# Substitutions in a nanobody directed at CheW

Target, the chemotaxis protein CheW from Lentibacillus: MDEMIKVIVCQLDNQTYGVDVQHVLSIEEMTSLTPVPKASEFIKGILYLRGDMIPVIDLKERLEIRGQKNASTQRIVIVMLDDVQAGFIVDAATDVIDIETSTIEEAPELLGSIDKTFIQGVAKRENDILILLDLVKVLNFEETNEVKQLEEDLSEAQETN

Starting nanobody (VHH): QVQLVESGGGSAQPGGSLRLSCAVSGSISSILLMGWFRQAPGKQRELVARILEDPDIINYADSVKGRFTISRDNGWNTVYLQSNSLKPEDSAVYYCNVFSFDSPEGKFLAYWGQGTQVTVSS

Predicted starting complex, target first:
């Protein structure tokens, strides 16, 4: 019997993508973020959530997807990167579906404009293809360490003020 | 409507055990994950254990593997955390969490309990 995964259906510029539920901690409504001076451009700010300080990344910017932002439907997908939390802005998060792992194939090199390294795989559906993003791999090792360091620096600054 | 109520916290000696329970009251449409998080003073909330609905896939934080066991009842009305071989660094407020999807509304929801204190003497 093939194993199934549960996938959150997200939108980035009117294109549909999937994210494996098991890496997701929560999905929050978009809100104002606290700006971070001198952070890398992909870090849009800090979300304060239930006592945590969570760096938030614009997923469209990180994946180099051009398009209009739709603030009314935007969500922040909170994931665990090793031992820290990070948020990813998506244009919408609308559904959960089951995908049989045996139907997931490697992404072809020329699938849209998205770098293959950010893709877990491609699931073939009835009349379309669902691109499965690997949010754990969206940040490379150095960028992940930057997120971890930012969290430490903010905690120290909060203590001294 | 929906309430999560933790119980079973308290004080323990090093090497002791506690069994935490989380009772879910109300109706939740489609539970994706249930789990336990904890937060020690001055630290951020961290995942302790999660269980996915169907199939039951369980994830533990490295710091508790082999010592803690998450389980649930068949109806998803209660989730448990059996905490064995307790250490002083396990001292924290433990929170129950439910992550769900409300299909009619197309909406993801997270529910949290009020927390239960676990204190392990040093």

The site consisted mostly of β-strands. Binder Phe99 and Phe108 in CDR3 covered a hydrophobic patch around target Ile8 and Ile27, while CDR2 met target Gln22 and Val24 and the framework reached target Leu25, Arg50 and Asp52. Numbering is sequential along each chain, not by antibody convention.

All structures and outcomes here reflect a computational prediction of the interface, not an experiment. Each mutant was compared with the baseline, the best design up to that point.

## 1. L33V, R50S, F108W

Binder Leu33 touched target Val21, binder Arg50 hydrogen-bonded to the target Val24 backbone, and Phe108 lay against target Ile8, Ile27, Ala93 and Val96. The calculation strongly disfavored this mutant. No reliable pose emerged; the shorter serine or bulkier tryptophan may have been responsible.

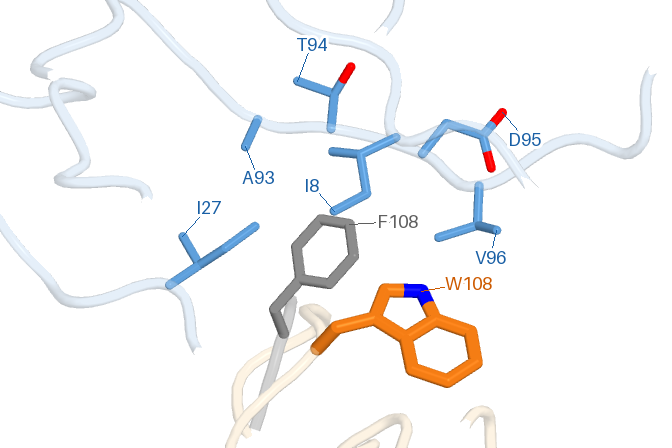
F108W overlaid on the earlier pose, with the old side chain gray, the new one orange, and target residues including Ile8, Ile27 and Val96 blue. In every panel, a dashed line is a polar contact in that particular model; the text counts only contacts that most of the models share.

## 2. P55E, I57K

In CDR2, Pro55 grazed target Met4, and Ile57 had no stable contact. The pair was predicted to be beneficial and became the baseline. Glu55 packed against target Met4 and hydrogen-bonded to its backbone, while Lys57 formed a salt bridge with target Glu3. These gains presumably outweighed repulsion between Glu55 and that same glutamate.

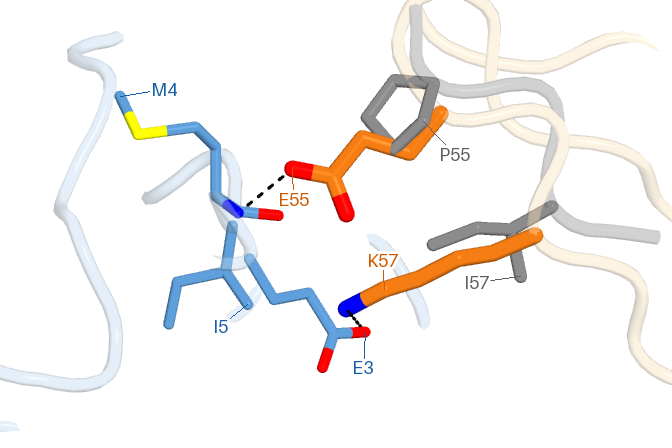
P55E and I57K beside target Glu3, Met4 and Ile5.

## 3. R50S, F101Y, G106Q

Binder Arg50 bonded to the target Val24 backbone, Phe101 covered target Thr94 through Val96, and Gly106 brushed target Ala93 and Thr94. The substitutions were predicted to be strongly deleterious. Tyr101 kept the packing and added a hydrogen bond to the target Thr94 backbone, and Gln106 remained peripheral. Ser50 made no lasting contact, suggesting that losing the arginine was costly.

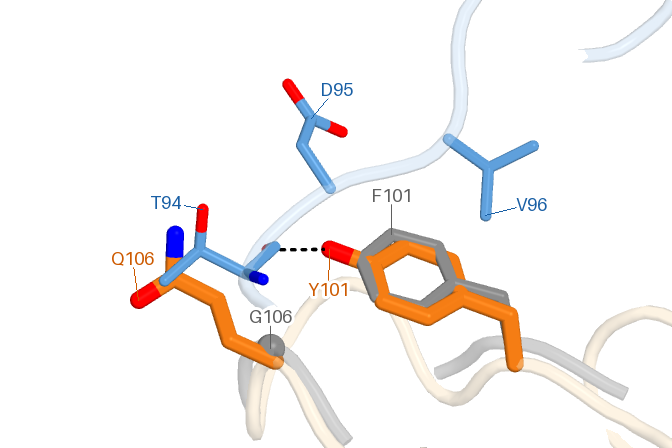
F101Y and G106Q near target Thr94, Asp95 and Val96.

## 4. R50S, D54N, F99I

Alongside the backbone bond from binder Arg50, Asp54 formed a salt bridge with target Lys6, and Phe99 contacted target Ile8, Val24, Ser26 and Ile27. This combination was heavily disfavored. The mutant could not be placed with confidence, perhaps because polar anchoring and aromatic packing were disturbed together.

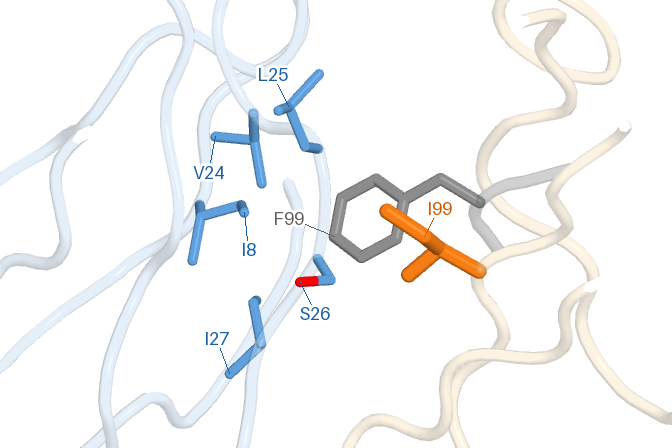
F99I with target Ile8 and Val24 through Ile27.

## 5. S30E

Ser30 in CDR1 had no persistent target contact. The calculation favored its substitution, which was carried forward. Glu30 formed a salt bridge with target Lys6, the likely source of the gain, as glutamate supplies both reach and complementary charge.

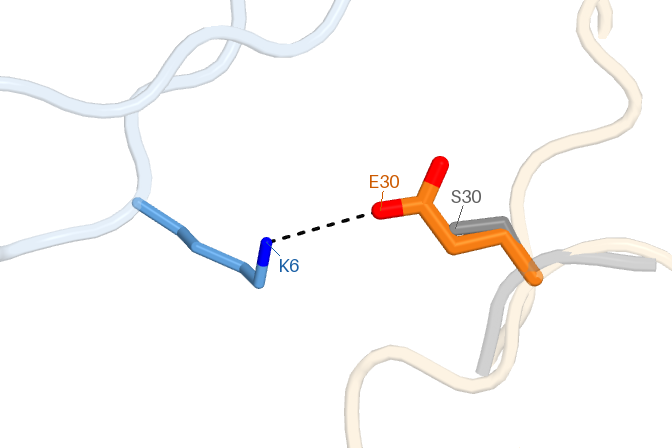
S30E beside target Lys6.

## 6. D54I, G106P, K107E

In this baseline, binder Asp54 and Lys107 lacked steady contacts, and Gly106 skimmed target Ala93 and Thr94. Predicted to be beneficial, all three substitutions were retained. Ile54 packed against target Met4, Ile5, Lys6 and Asp98, and Pro106 against target Thr94, while Glu107 found no stable partner. Added nonpolar surface plausibly helped, although no single substitution could be credited.

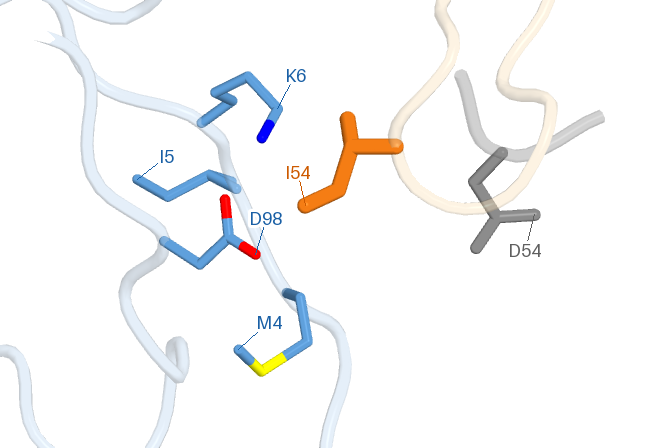
D54I near target Met4, Ile5, Lys6 and Asp98, with the old binder overlaid on the new pose.

## 7. L32K, F99I, A110L

Binder Leu32 rested on target Lys6 and Val96, Phe99 occupied the hydrophobic patch, and Ala110 lightly touched target Ser26. The predicted effect was severely deleterious. Without a dependable pose the cause remained uncertain; candidates included loss of the aromatic ring and a positive charge introduced beside target Lys6.

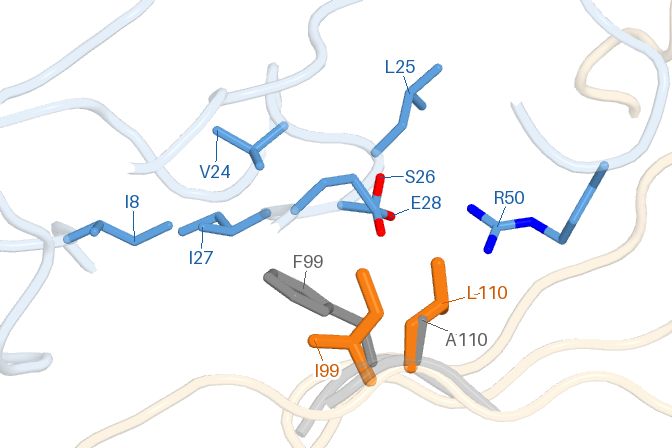
F99I and A110L overlaid on the earlier pose, near target Ile8, Ser26 and Ile27.

## 8. L109Y

Leu109 in CDR3 made no consistent target contact. Its substitution was predicted to be neutral and was not kept. Tyr109 likewise stayed unengaged, and a new salt bridge between binder Glu107 and target Arg75 brought no evident advantage.

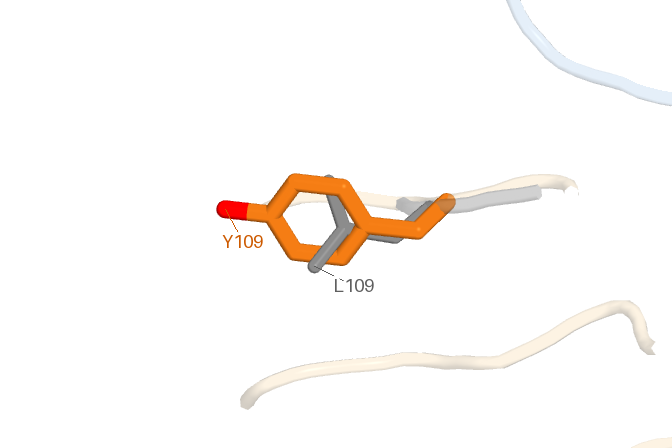
L109Y, with no target residue close enough to be drawn.

## 9. L33A, I58T, S103P

Binder Leu33 now only grazed target Val21 and Val24, while Ile58 and Ser103 had no steady partners. This mutant was favored and became the baseline. None of the new side chains engaged the target, so their contacts did not explain the gain. Binder Arg50, however, acquired a hydrogen bond to the target Val21 backbone, possibly because the smaller Ala33 left it room.

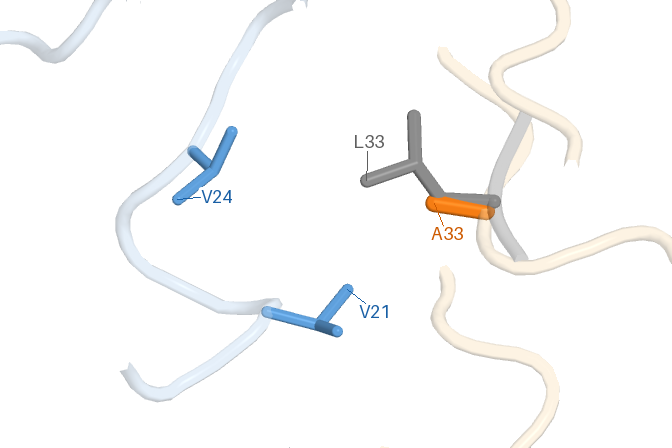
L33A near target Val21 and Val24.

## 10. I54A, F101K, F108A

Binder Ile54 lay along target Met4 through Lys6, Phe101 along target Thr94 through Val96, and Phe108 on the hydrophobic patch. The calculation disfavored the mutant by a wide margin. Both alanines barely reached the target. Lys101 formed a salt bridge with target Asp95, which apparently could not compensate for the lost packing.

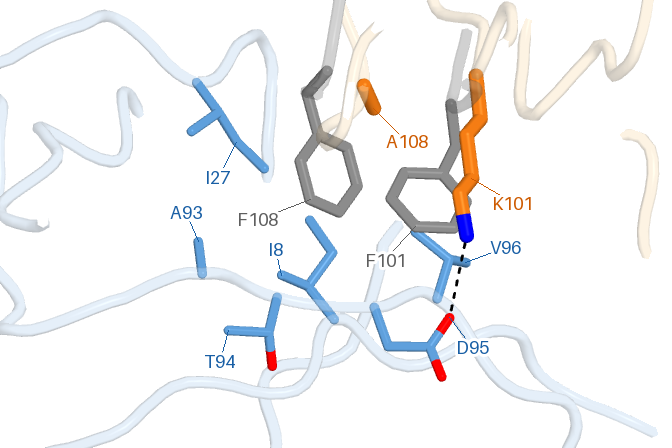
F108A and F101K with target Ile8, Ile27 and Ala93 through Val96.

## 11. E55F, F99V, F108M

Binder Glu55 contacted target Glu3 and Met4, and the two phenylalanines shared target Ile8 and Ile27. A large deleterious effect was predicted. Phe55 touched target Met4 without the backbone bond, Val99 merely brushed target Leu25, and Met108 took over the former partners of Phe99 while leaving target Ala93 and Val96. One methionine probably could not replace two rings. Binder Glu30 also lost its salt bridge.

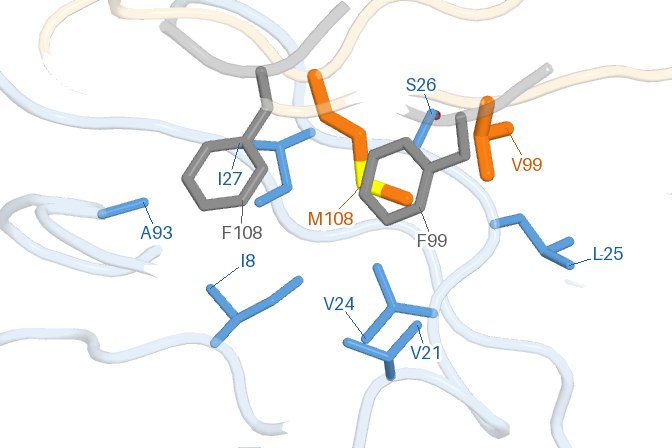
F108M and F99V among target residues including Ile8, Val24 and Ile27.

## 12. S29H, E53S, I54V

Binder Ser29 had no regular partner, Glu53 formed a salt bridge with target Lys6, and Ile54 packed along target Met4 through Lys6. The prediction was neutral, leaving the baseline unchanged. His29 stayed unengaged and Val54 preserved the packing. Ser53 lost the salt bridge, perhaps tolerably because binder Glu30 paired with the same lysine.

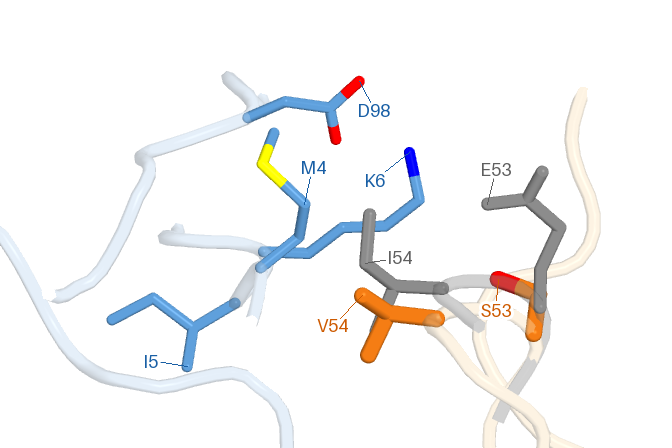
I54V and E53S beside target Met4, Ile5, Lys6 and Asp98.

## 13. E55M, F99Y, F108R

Binder Glu55 bonded to the target Met4 backbone, while Phe99 and Phe108 covered target Ile8 and Ile27. These substitutions were strongly disfavored. No convincing pose was found, plausibly because burying a hydroxyl and a charged guanidinium group against nonpolar side chains is costly.

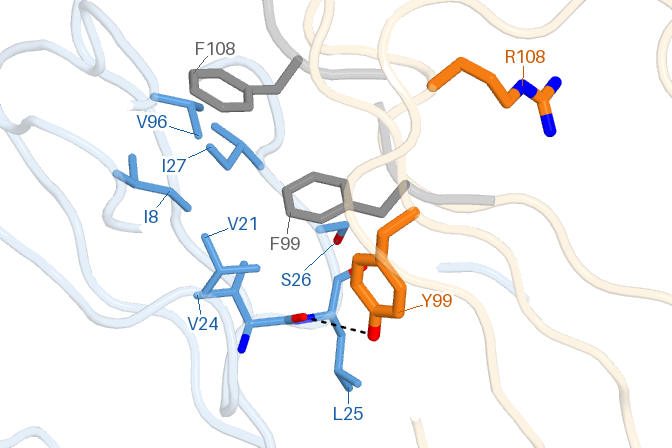
F99Y and F108R near target Ile8, Val24, Ile27 and Val96.

## 14. R50L, F108E

Binder Arg50 by now bonded to the backbone of target Val21, Gln22 and Val24, and Phe108 still sat on the hydrophobic patch. The pair was predicted to be highly deleterious. The pose was unresolved, but leucine cannot make those side-chain hydrogen bonds and glutamate suits a nonpolar surface poorly, so either could have contributed.

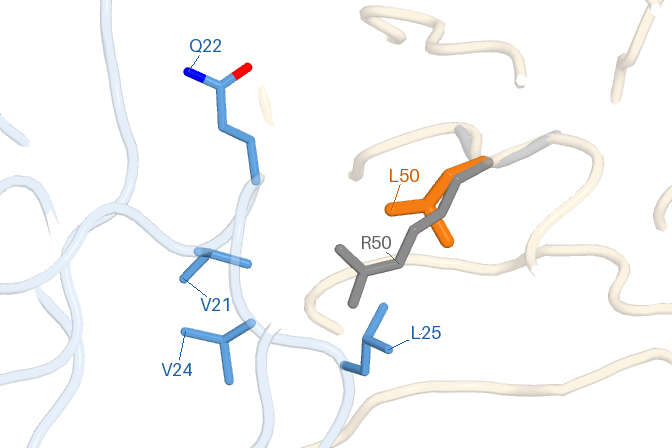
R50L overlaid on the earlier pose, beside target Val21, Gln22, Val24 and Leu25.

## 15. E55G, P106K

Binder Glu55 touched target Glu3 and Met4, and Pro106 rested against target Thr94. The calculation showed no clear preference, and the baseline stood. Gly55 lost those contacts, while Lys106 only skimmed target Ala93 through Asp95. Relief of repulsion from target Glu3 may have offset the losses.

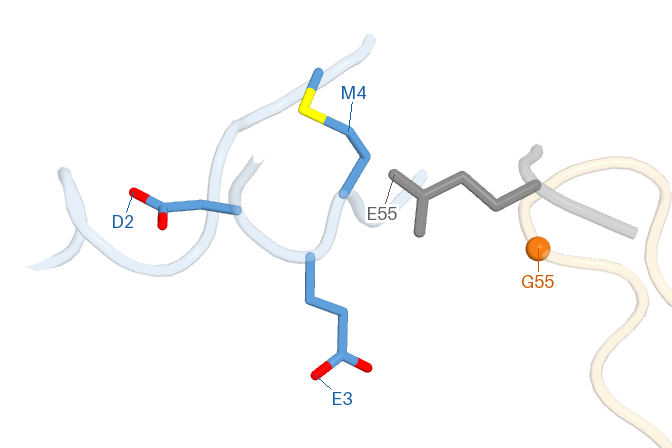
E55G near target Asp2, Glu3 and Met4.

## 16. P106S

Binder Pro106, which contacted target Thr94, was substituted alone. The change was predicted to be neutral and was not adopted. Ser106 made only glancing contact with target Ala93 and Thr94, suggesting that the proline's packing contributed little.

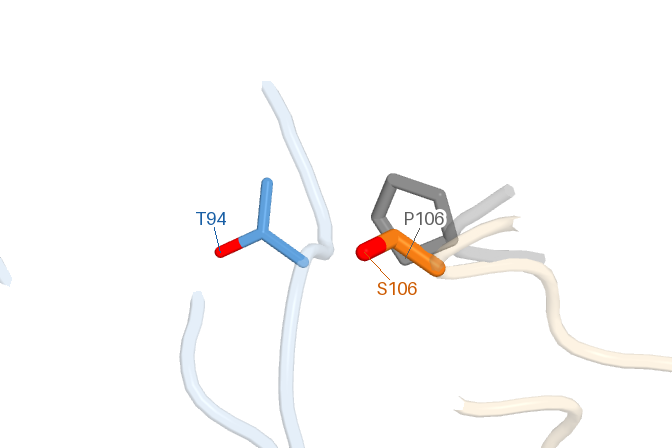
P106S beside target Thr94.

## Final design and target preferences

Mutant 9 was the best design overall, strongly favored over the start and with a confidently predicted interface. It carried S30E, L33A, D54I, P55E, I57K, I58T, S103P, G106P and K107E.

Final sequence: QVQLVESGGGSAQPGGSLRLSCAVSGSISEILAMGWFRQAPGKQRELVARILEIEDKTNYADSVKGRFTISRDNGWNTVYLQSNSLKPEDSAVYYCNVFSFDPPEPEFLAYWGQGTQVTVSS

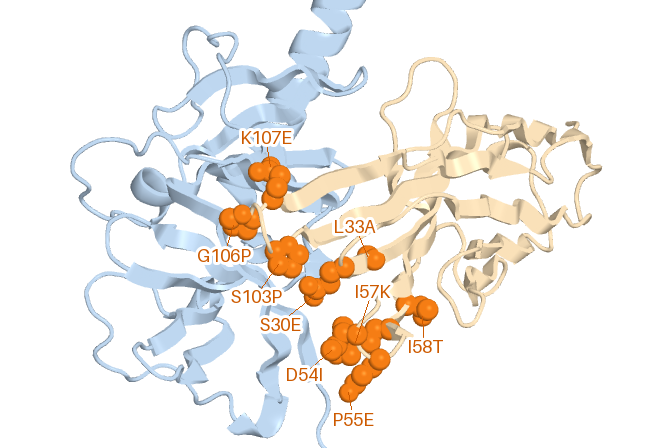
The final complex, with the target pale blue, the binder pale orange and side chains that differ from the start shown as orange spheres.

The predictions favored keeping binder Phe99 and Phe108 over target Ile8 and Ile27, with binder Arg50 donating hydrogen bonds to the nearby target backbone. Every strongly disfavored mutant altered at least one of these three, although none was substituted alone. Binder Leu32, Phe101 and the framework supplied further packing.

Around this core, the favored designs placed an acidic residue at binder position 30 beside target Lys6, a branched nonpolar residue at 54 along target Met4 through Lys6, and lysine at 57 near the target's acidic N-terminus. Binder positions 29, 53, 55, 106 and 109 tolerated at least some change. The predictions argued against combinations that removed binder Arg50 or that shrank, enlarged or added charge to the central phenylalanine pair.